# Fitting a nanobody to a CesT family chaperone

The site on this target, a CesT family type III secretion system chaperone from Noviherbaspirillum, poses a problem of mixed chemistry. Aromatic and aliphatic side chains on its strands lie among aspartates and an arginine, so a binder must cover greasy surface while leaving polar groups with partners.

Target sequence: MTETEFKNLCRQLSQSLGQADCESLGTSGRVQIDGIDLALFFDEQDSPDVLYCYVDMGPIPEESRLSAWEQLLVMNLLSGAKTNGVYSLDPASGHGLFVVHFMLPEKIEPETLAAAFRIYAQQAKAFQASLQEDADGGGMAGAAVSERAQFFNGMA

Starting nanobody: QVQLQESGGGLVQAGGSLRLSCTTSGLLHLLSEISWFRQAPGEEREFVGAIIIVSGSTDYADSVKGRFTISRDNAKNTFYLQMNSLKTEDTAVYYCAALSPFGKSSEDDYAYWGQGTQVTVSS

Backbone model:
Amino acid sequence: MTETEFKNLCRQLSQSLGQADCESLGTSGRVQIDGIDLALFFDEQDSPDVLYCYVDMGPIPEESRLSAWEQLLVMNLLSGAKTNGVYSLDPASGHGLFVVHFMLPEKIEPETLAAAFRIYAQQAKAFQASLQEDADGGGMAGAAVSERAQFFNGMA
Amino acid sequence: QVQLQESGGGLVQAGGSLRLSCTTSGLLHLLSEISWFRQAPGEEREFVGAIIIVSGSTDYADSVKGRFTISRDNAKNTFYLQMNSLKTEDTAVYYCAALSPFGKSSEDDYAYWGQGTQVTVSS
């Protein structure tokens, strides 16, 4: 893929994603879908046949860091052939990261990429929601225990 | 990991020109942007300009617009800061820095920094 073909692909992707500005993706390499940041990397000289896609899975709270890291590793085991990406960490920010490499990107229909990007955004939202539920899990588990205690005390 | 090394600093007369280089090593696809900062003695570090790797698009601080140009040597993973019409106010240590894919353009978000190169503009 050439640099010109990359910019054309970005315009078509922006159109398929319903973006008002169809030039900014090819200029910045960044797009936001449903509040989720995605970044594209392409370099004709370095990797002419690869489009790199990065999905920001969001910040990982320190108190749930080990469980969140474990979850990312397990998600790699369970992701299967339906995704060609890996879950990782951004070493600069500590955010969770999903990395996808698209080979021969000029042969992929822009609508197919747009649909994939929407799926990645939804997966990132689900991961963020699971981190919030885990952070609240002590409170949720505490509330559930309290309800059971009240139930048993009422029976007595 | 990514490493950055600046070169090309030195002494130049006001009105002159100088070209700085920032050579990158490591995985380029881990970077979104190469930026130049400068710091004069006793001053805070200030943004000079940036190039977005994926597009080659550039942005510059108002103080250097029209005089400084950022470019890339595609064959060598080297980024240049061409400084023309230099003024004594441009005297500083110049740093190149790099953003990760989701780094915001604040100084705290630059993951990688060079060691700096001194530029001195004499009157």

Both the structures and the effects described here are computed, with no experimental measurement behind them. Numbering is sequential along each chain, not by an antibody scheme. Each step makes replacements in the nanobody and is compared with the working design, the best one up to that point.

The nanobody uses all three binding loops. CDR1 meets target Phe41 and Tyr52, CDR2 lies near target Phe6 and Thr27, and CDR3 reaches the strand surface around target Tyr54.

## Step 1: Ser55Thr

Ser55Thr is predicted to be severely damaging. The CDR2 serine rests against target Thr27 and hydrogen-bonds to its backbone. Threonine keeps a hydroxyl, yet the variant cannot be placed reliably on the target. Its extra methyl may crowd the site or strain the loop.

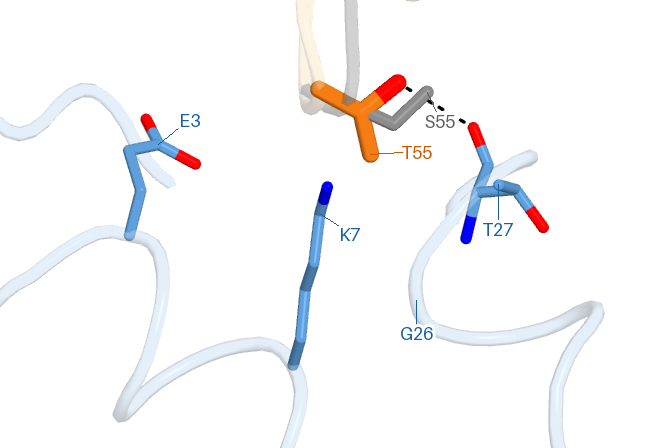
Ser55Thr near target Gly26 and Thr27, with the old side chain gray, the new one orange and target residues blue. These views use one predicted model apiece and draw its polar contacts as dashes; only those that persist from model to model count as bonds in the text.

## Step 2: Ser55Gly

Ser55Gly is predicted to be tolerated, with no real change. Glycine gives up the hydrogen bond and only grazes target Gly26 and Thr27. Binder Val54 trades target Phe42 for Ser28 and Gly29, and binder Asn74 leaves target Gln45. Small size seems to matter more here than the hydroxyl. The working design keeps serine.

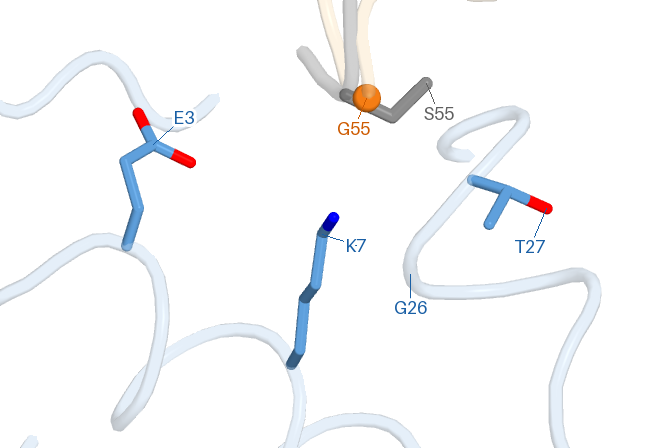
Ser55Gly near target Gly26 and Thr27.

## Step 3: His29Val and Phe102Tyr

Together, His29Val and Phe102Tyr are predicted to be very damaging. Binder His29 lies against target Phe41 and Tyr52, while binder Phe102 fills a patch including target Leu38, Ala39, Tyr54 and Leu97. The variant has no dependable docked structure, and either replacement could be responsible.

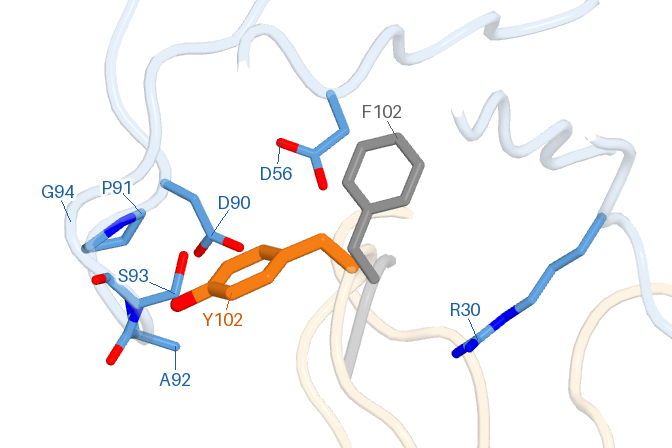
Phe102Tyr near target Asp56 and Asp90, with the variant laid onto the earlier design's pose.

## Step 4: Ser105Pro

Ser105Pro is predicted to be advantageous and enters the working design. Neither residue makes lasting contact with the target, so contacts do not explain the gain. Proline restricts the backbone and may help hold CDR3 in a suitable shape.

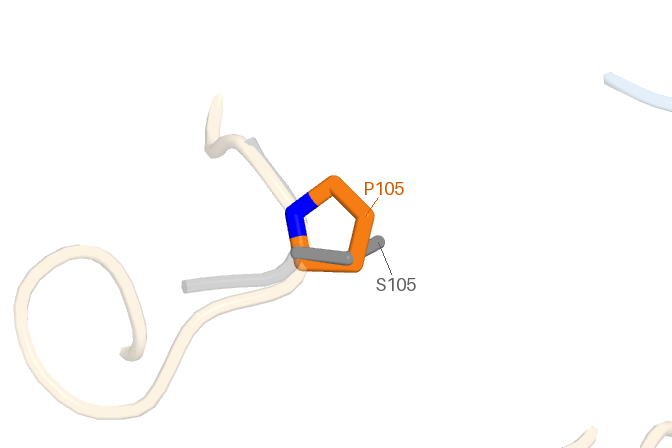
Ser105Pro, with no target residue close enough to draw.

## Step 5: Val54Ile and Ser57Val

The prediction for Val54Ile with Ser57Val is advantageous, and both are carried forward. Binder Ile54 keeps valine's contacts with target Phe6 and Phe41, loses Phe42, and reaches Thr27 and Ser28. Binder Val57 settles against target Thr27, which serine only brushed. Added nonpolar surface plausibly improves the fit, though the credit cannot be divided.

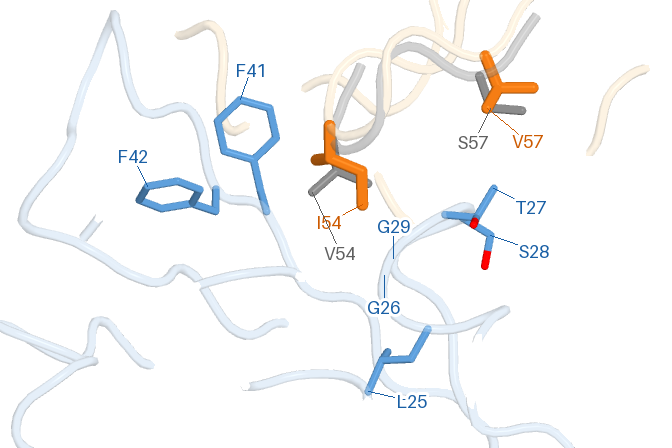
Val54Ile and Ser57Val near target Thr27, Ser28 and Phe41.

## Step 6: Phe102Leu

Phe102Leu, predicted to be advantageous, joins the working design. Leucine still covers target Asp37, Leu38, Ala39, Tyr54, Val55 and Asp56, but no longer reaches Leu97. Binder Ser100 gains a hydrogen bond to target Asp90, while binder His29 loses one to target Tyr54 but keeps its backbone bond. A smaller hydrophobic side chain may let CDR3 seat more comfortably.

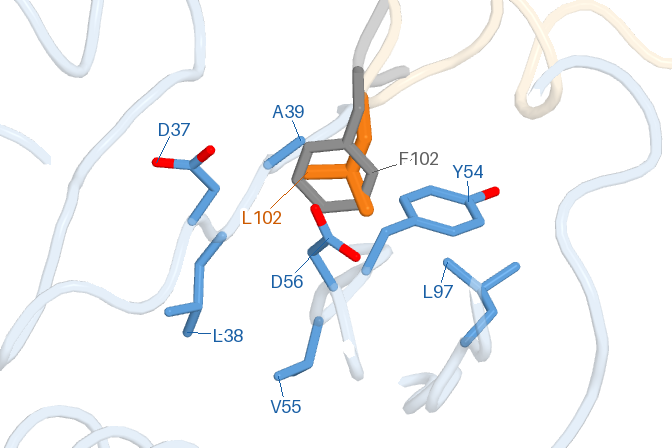
Phe102Leu among target Asp37, Ala39, Tyr54 and Leu97.

## Step 7: Leu28Phe and His29Tyr

Combining Leu28Phe with His29Tyr is predicted to be strongly damaging. Binder Phe28 keeps target Phe41 and adds Asp43, while binder Tyr29 reproduces histidine's contacts with target Phe41, Tyr52 and Tyr54. The contacts reveal no cause, though the larger rings may fit awkwardly together.

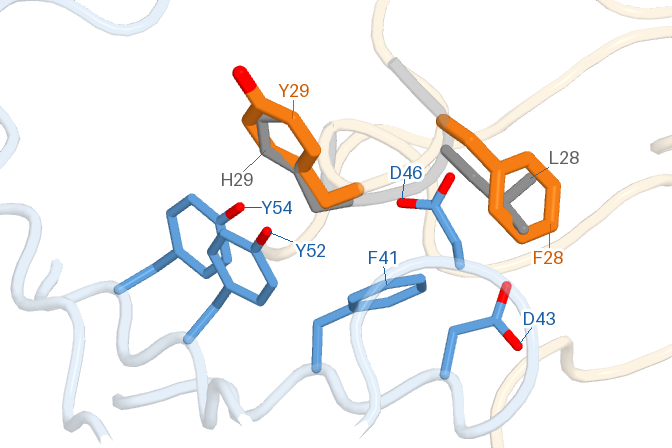
Leu28Phe and His29Tyr near target Phe41, Asp43 and Tyr52.

## Step 8: Leu28Thr

On its own, Leu28Thr is predicted to be damaging. Threonine touches target Phe41 as leucine does, but it is shorter and more polar, so it probably covers the ring less effectively.

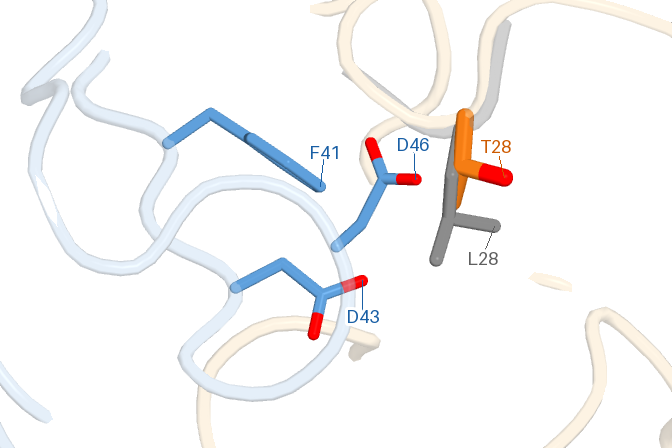
Leu28Thr beside target Phe41, Asp43 and Asp46.

## Step 9: Glu107Asp

Glu107Asp is predicted to be neutral. This CDR3 position has no persistent target partner before or after, and the replacement preserves its charge. Glutamate stays in the working design.

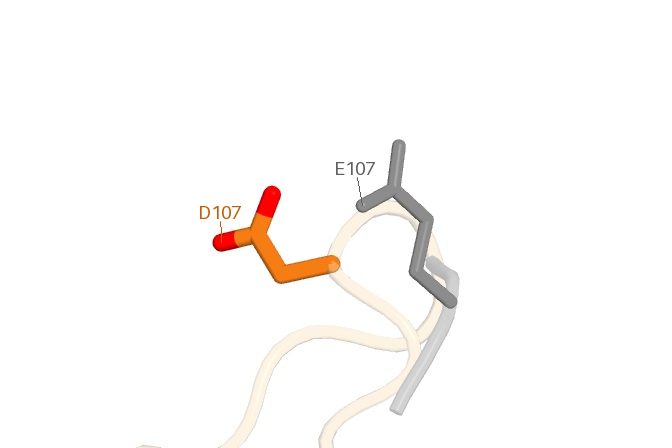
Glu107Asp, with the old binder laid onto the new pose and no target residue close enough to draw.

## Step 10: His29Val and Ala111Leu

His29Val paired with Ala111Leu is predicted to be highly damaging. Valine retains histidine's partners, and binder Leu111 adds target Pro91 to alanine's contact with Ala92. Elsewhere, binder Leu28 leaves target Phe41, and binder Ile54 leaves target Thr27 and Ser28. Every variant lacking His29 has fared badly, but none changes it alone, so its importance remains an inference.

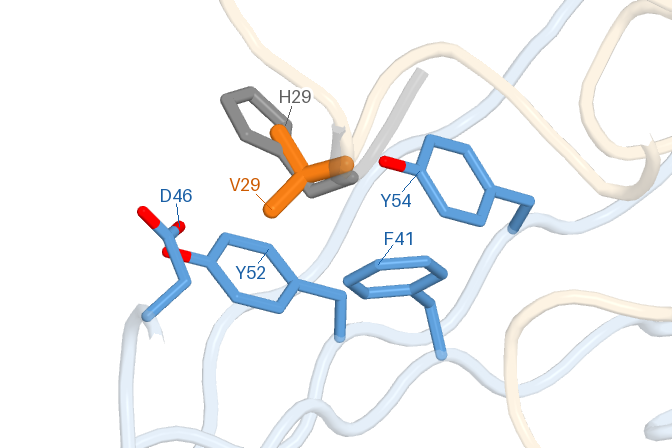
His29Val near target Phe41, Tyr52 and Tyr54.

## Step 11: Leu30Gly

A damaging effect is predicted for Leu30Gly. Both residues merely skim target Tyr54, leaving the contacts uninformative. Glycine may loosen CDR1, whose neighboring residues engage the target directly.

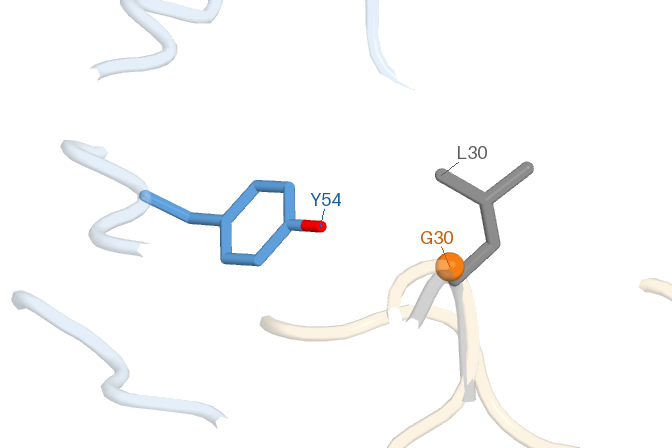
Leu30Gly near target Tyr54.

## Step 12: Pro101Glu

Pro101Glu is predicted to be severely damaging. Glutamate keeps the backbone hydrogen bond to target Arg30 and the contact with Tyr54, and also reaches Phe41. Binder His29 regains a hydrogen bond to target Tyr54, but binder Ser100 loses target Asp90 and binder Leu102 loses target Val55. Removing proline may reshape CDR3, and a charge among aromatic rings probably adds to the cost.

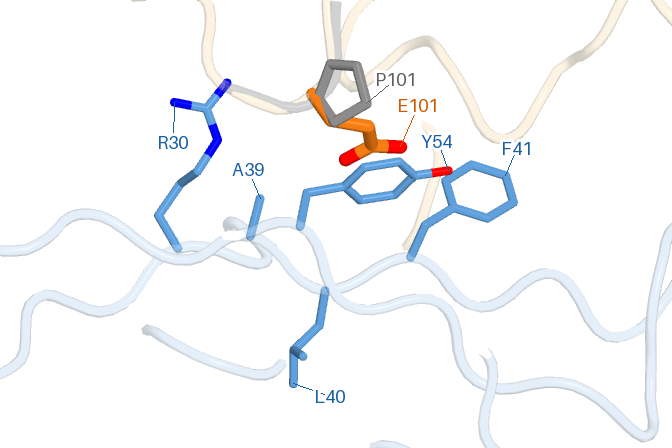
Pro101Glu near target Arg30, Phe41 and Tyr54.

## Step 13: Ser32Lys and Ser55Phe

For Ser32Lys with Ser55Phe, the prediction is strongly damaging. The serines hydrogen-bond to target Arg30 and the Thr27 backbone, respectively, and the variant yields no trustworthy binding arrangement. Lysine could repel the arginine, and phenylalanine could overfill a spot that seems tight even for threonine. Their effects cannot be separated.

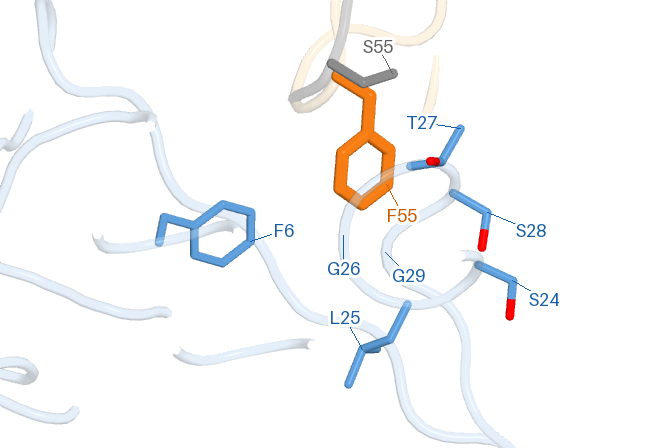
Ser55Phe near target Gly26 and Thr27, with the variant laid onto the earlier design's pose.

## Step 14: Gly103Tyr

Gly103Tyr is predicted to be damaging. Tyrosine preserves the backbone hydrogen bond to target Arg30, leans on target Ala92 and Ser93, and bonds to the Ser93 backbone. However, the bond between binder Ser100 and target Asp90 disappears. The loop may depend on glycine's conformational freedom more than it benefits from new contacts.

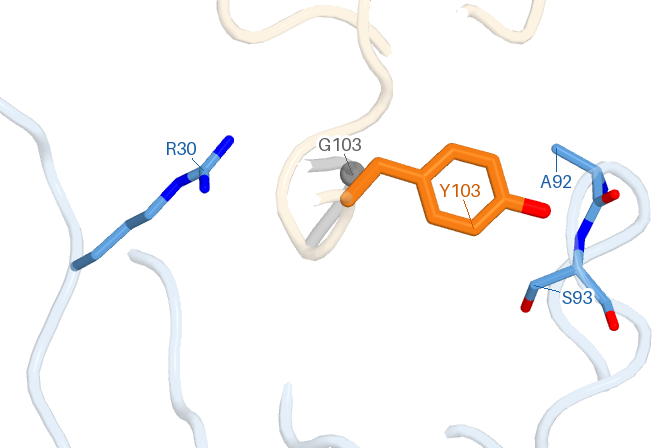
Gly103Tyr near target Arg30, Ala92 and Ser93.

## Step 15: Leu28Glu and Leu31Gln

Leu28Glu and Leu31Gln are jointly predicted to be very damaging. Binder Glu28 abandons target Phe41 and sits at the fringe of target Asp46, a like charge. Binder Gln31 only brushes target Phe41, as leucine did, and binder Ile52 loses target Ser28. Lost hydrophobic cover is a plausible cause, although neither replacement is isolated.

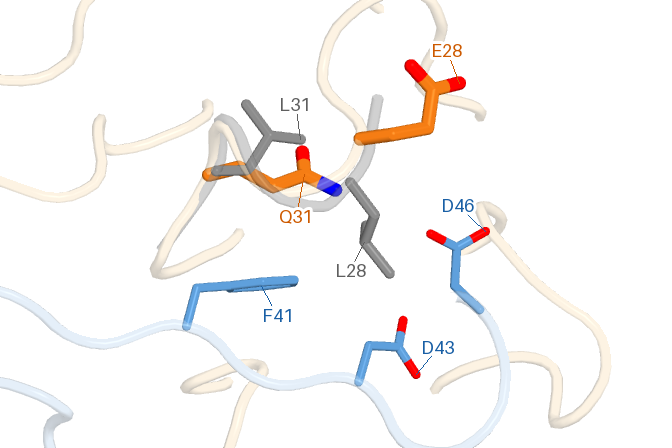
Leu28Glu and Leu31Gln near target Phe41, Asp43 and Asp46.

## Step 16: Leu30Tyr and Pro101Trp

Leu30Tyr with Pro101Trp is predicted to be highly damaging. Binder Tyr30 reaches target Tyr54 and Leu97 and hydrogen-bonds to target Asp90, which binder Ser100 releases. Binder Trp101 spreads over the patch occupied by binder Leu102, which loses target Asp37 and Leu38 and moves toward Asp90. The new rings appear to displace useful interactions as they make their own.

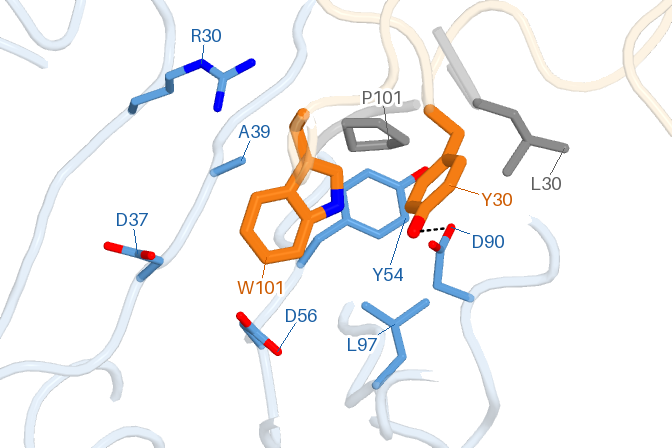
Leu30Tyr and Pro101Trp near target Tyr54, Asp90 and Leu97.

## Step 17: Pro101Trp

Pro101Trp alone is predicted to be damaging, though less so than the pair. Tryptophan keeps the backbone bond to target Arg30, hydrogen-bonds to Asp90 and again enters the patch around Leu38 and Ala39. CDR1 contacts with target Tyr54 rearrange, binder Leu28 loses target Phe41, and binder Ile52 loses target Ser28. As with glutamate, replacing proline seems to disturb the fit beyond its own position.

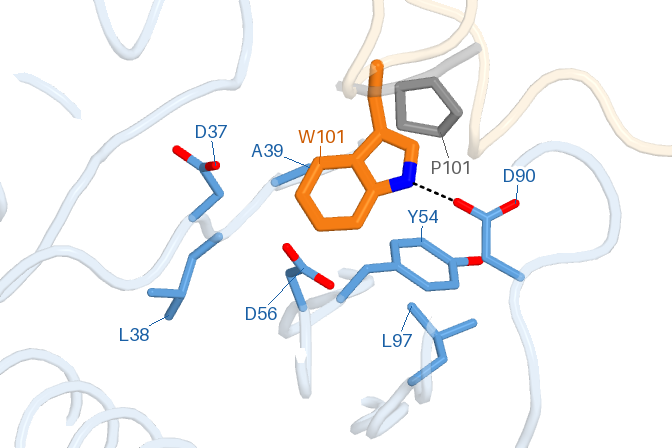
Pro101Trp near target Leu38, Ala39 and Asp90, with the old binder laid onto the new pose.

## The resulting design

The best design is the one reached in step 6, carrying Val54Ile, Ser57Val, Phe102Leu and Ser105Pro. It is predicted to be far better than the start, with a confidently modelled interface.

Final nanobody: QVQLQESGGGLVQAGGSLRLSCTTSGLLHLLSEISWFRQAPGEEREFVGAIIIISGVTDYADSVKGRFTISRDNAKNTFYLQMNSLKTEDTAVYYCAALSPLGKPSEDDYAYWGQGTQVTVSS

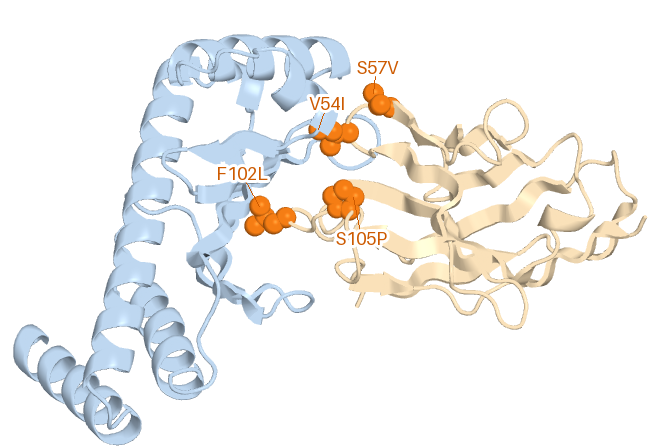
The final complex, with the target pale blue, the binder pale orange and side chains that differ from the start as orange spheres.

## What this target wants from a binder

The predictions favor moderately sized hydrophobic side chains at the main contact points. Binder Leu28, Ile53 and Ile54 gather around target Phe41, binder Val57 meets target Thr27, and binder Leu102 does better than phenylalanine beside target Leu38 and Ala39. Histidine is the best-supported choice at binder position 29, against target Phe41 and Tyr52.

Polar partners complete the modelled interface. Binder Ser32 and the backbone at binder positions 101 and 103 engage target Arg30, and binder Ser100 bonds to target Asp90. Binder Arg72 and Lys104 form salt bridges with target Asp43 and Asp37, respectively, though these are not tested by replacement.

The predictions also favor serine or glycine at binder position 55, and retaining Leu30, Pro101, Gly103 and Pro105, probably for loop shape. They weigh against polar or acidic side chains near target Phe41, and against bulky rings introduced into CDR1 or CDR3, even when those rings reach more of the target.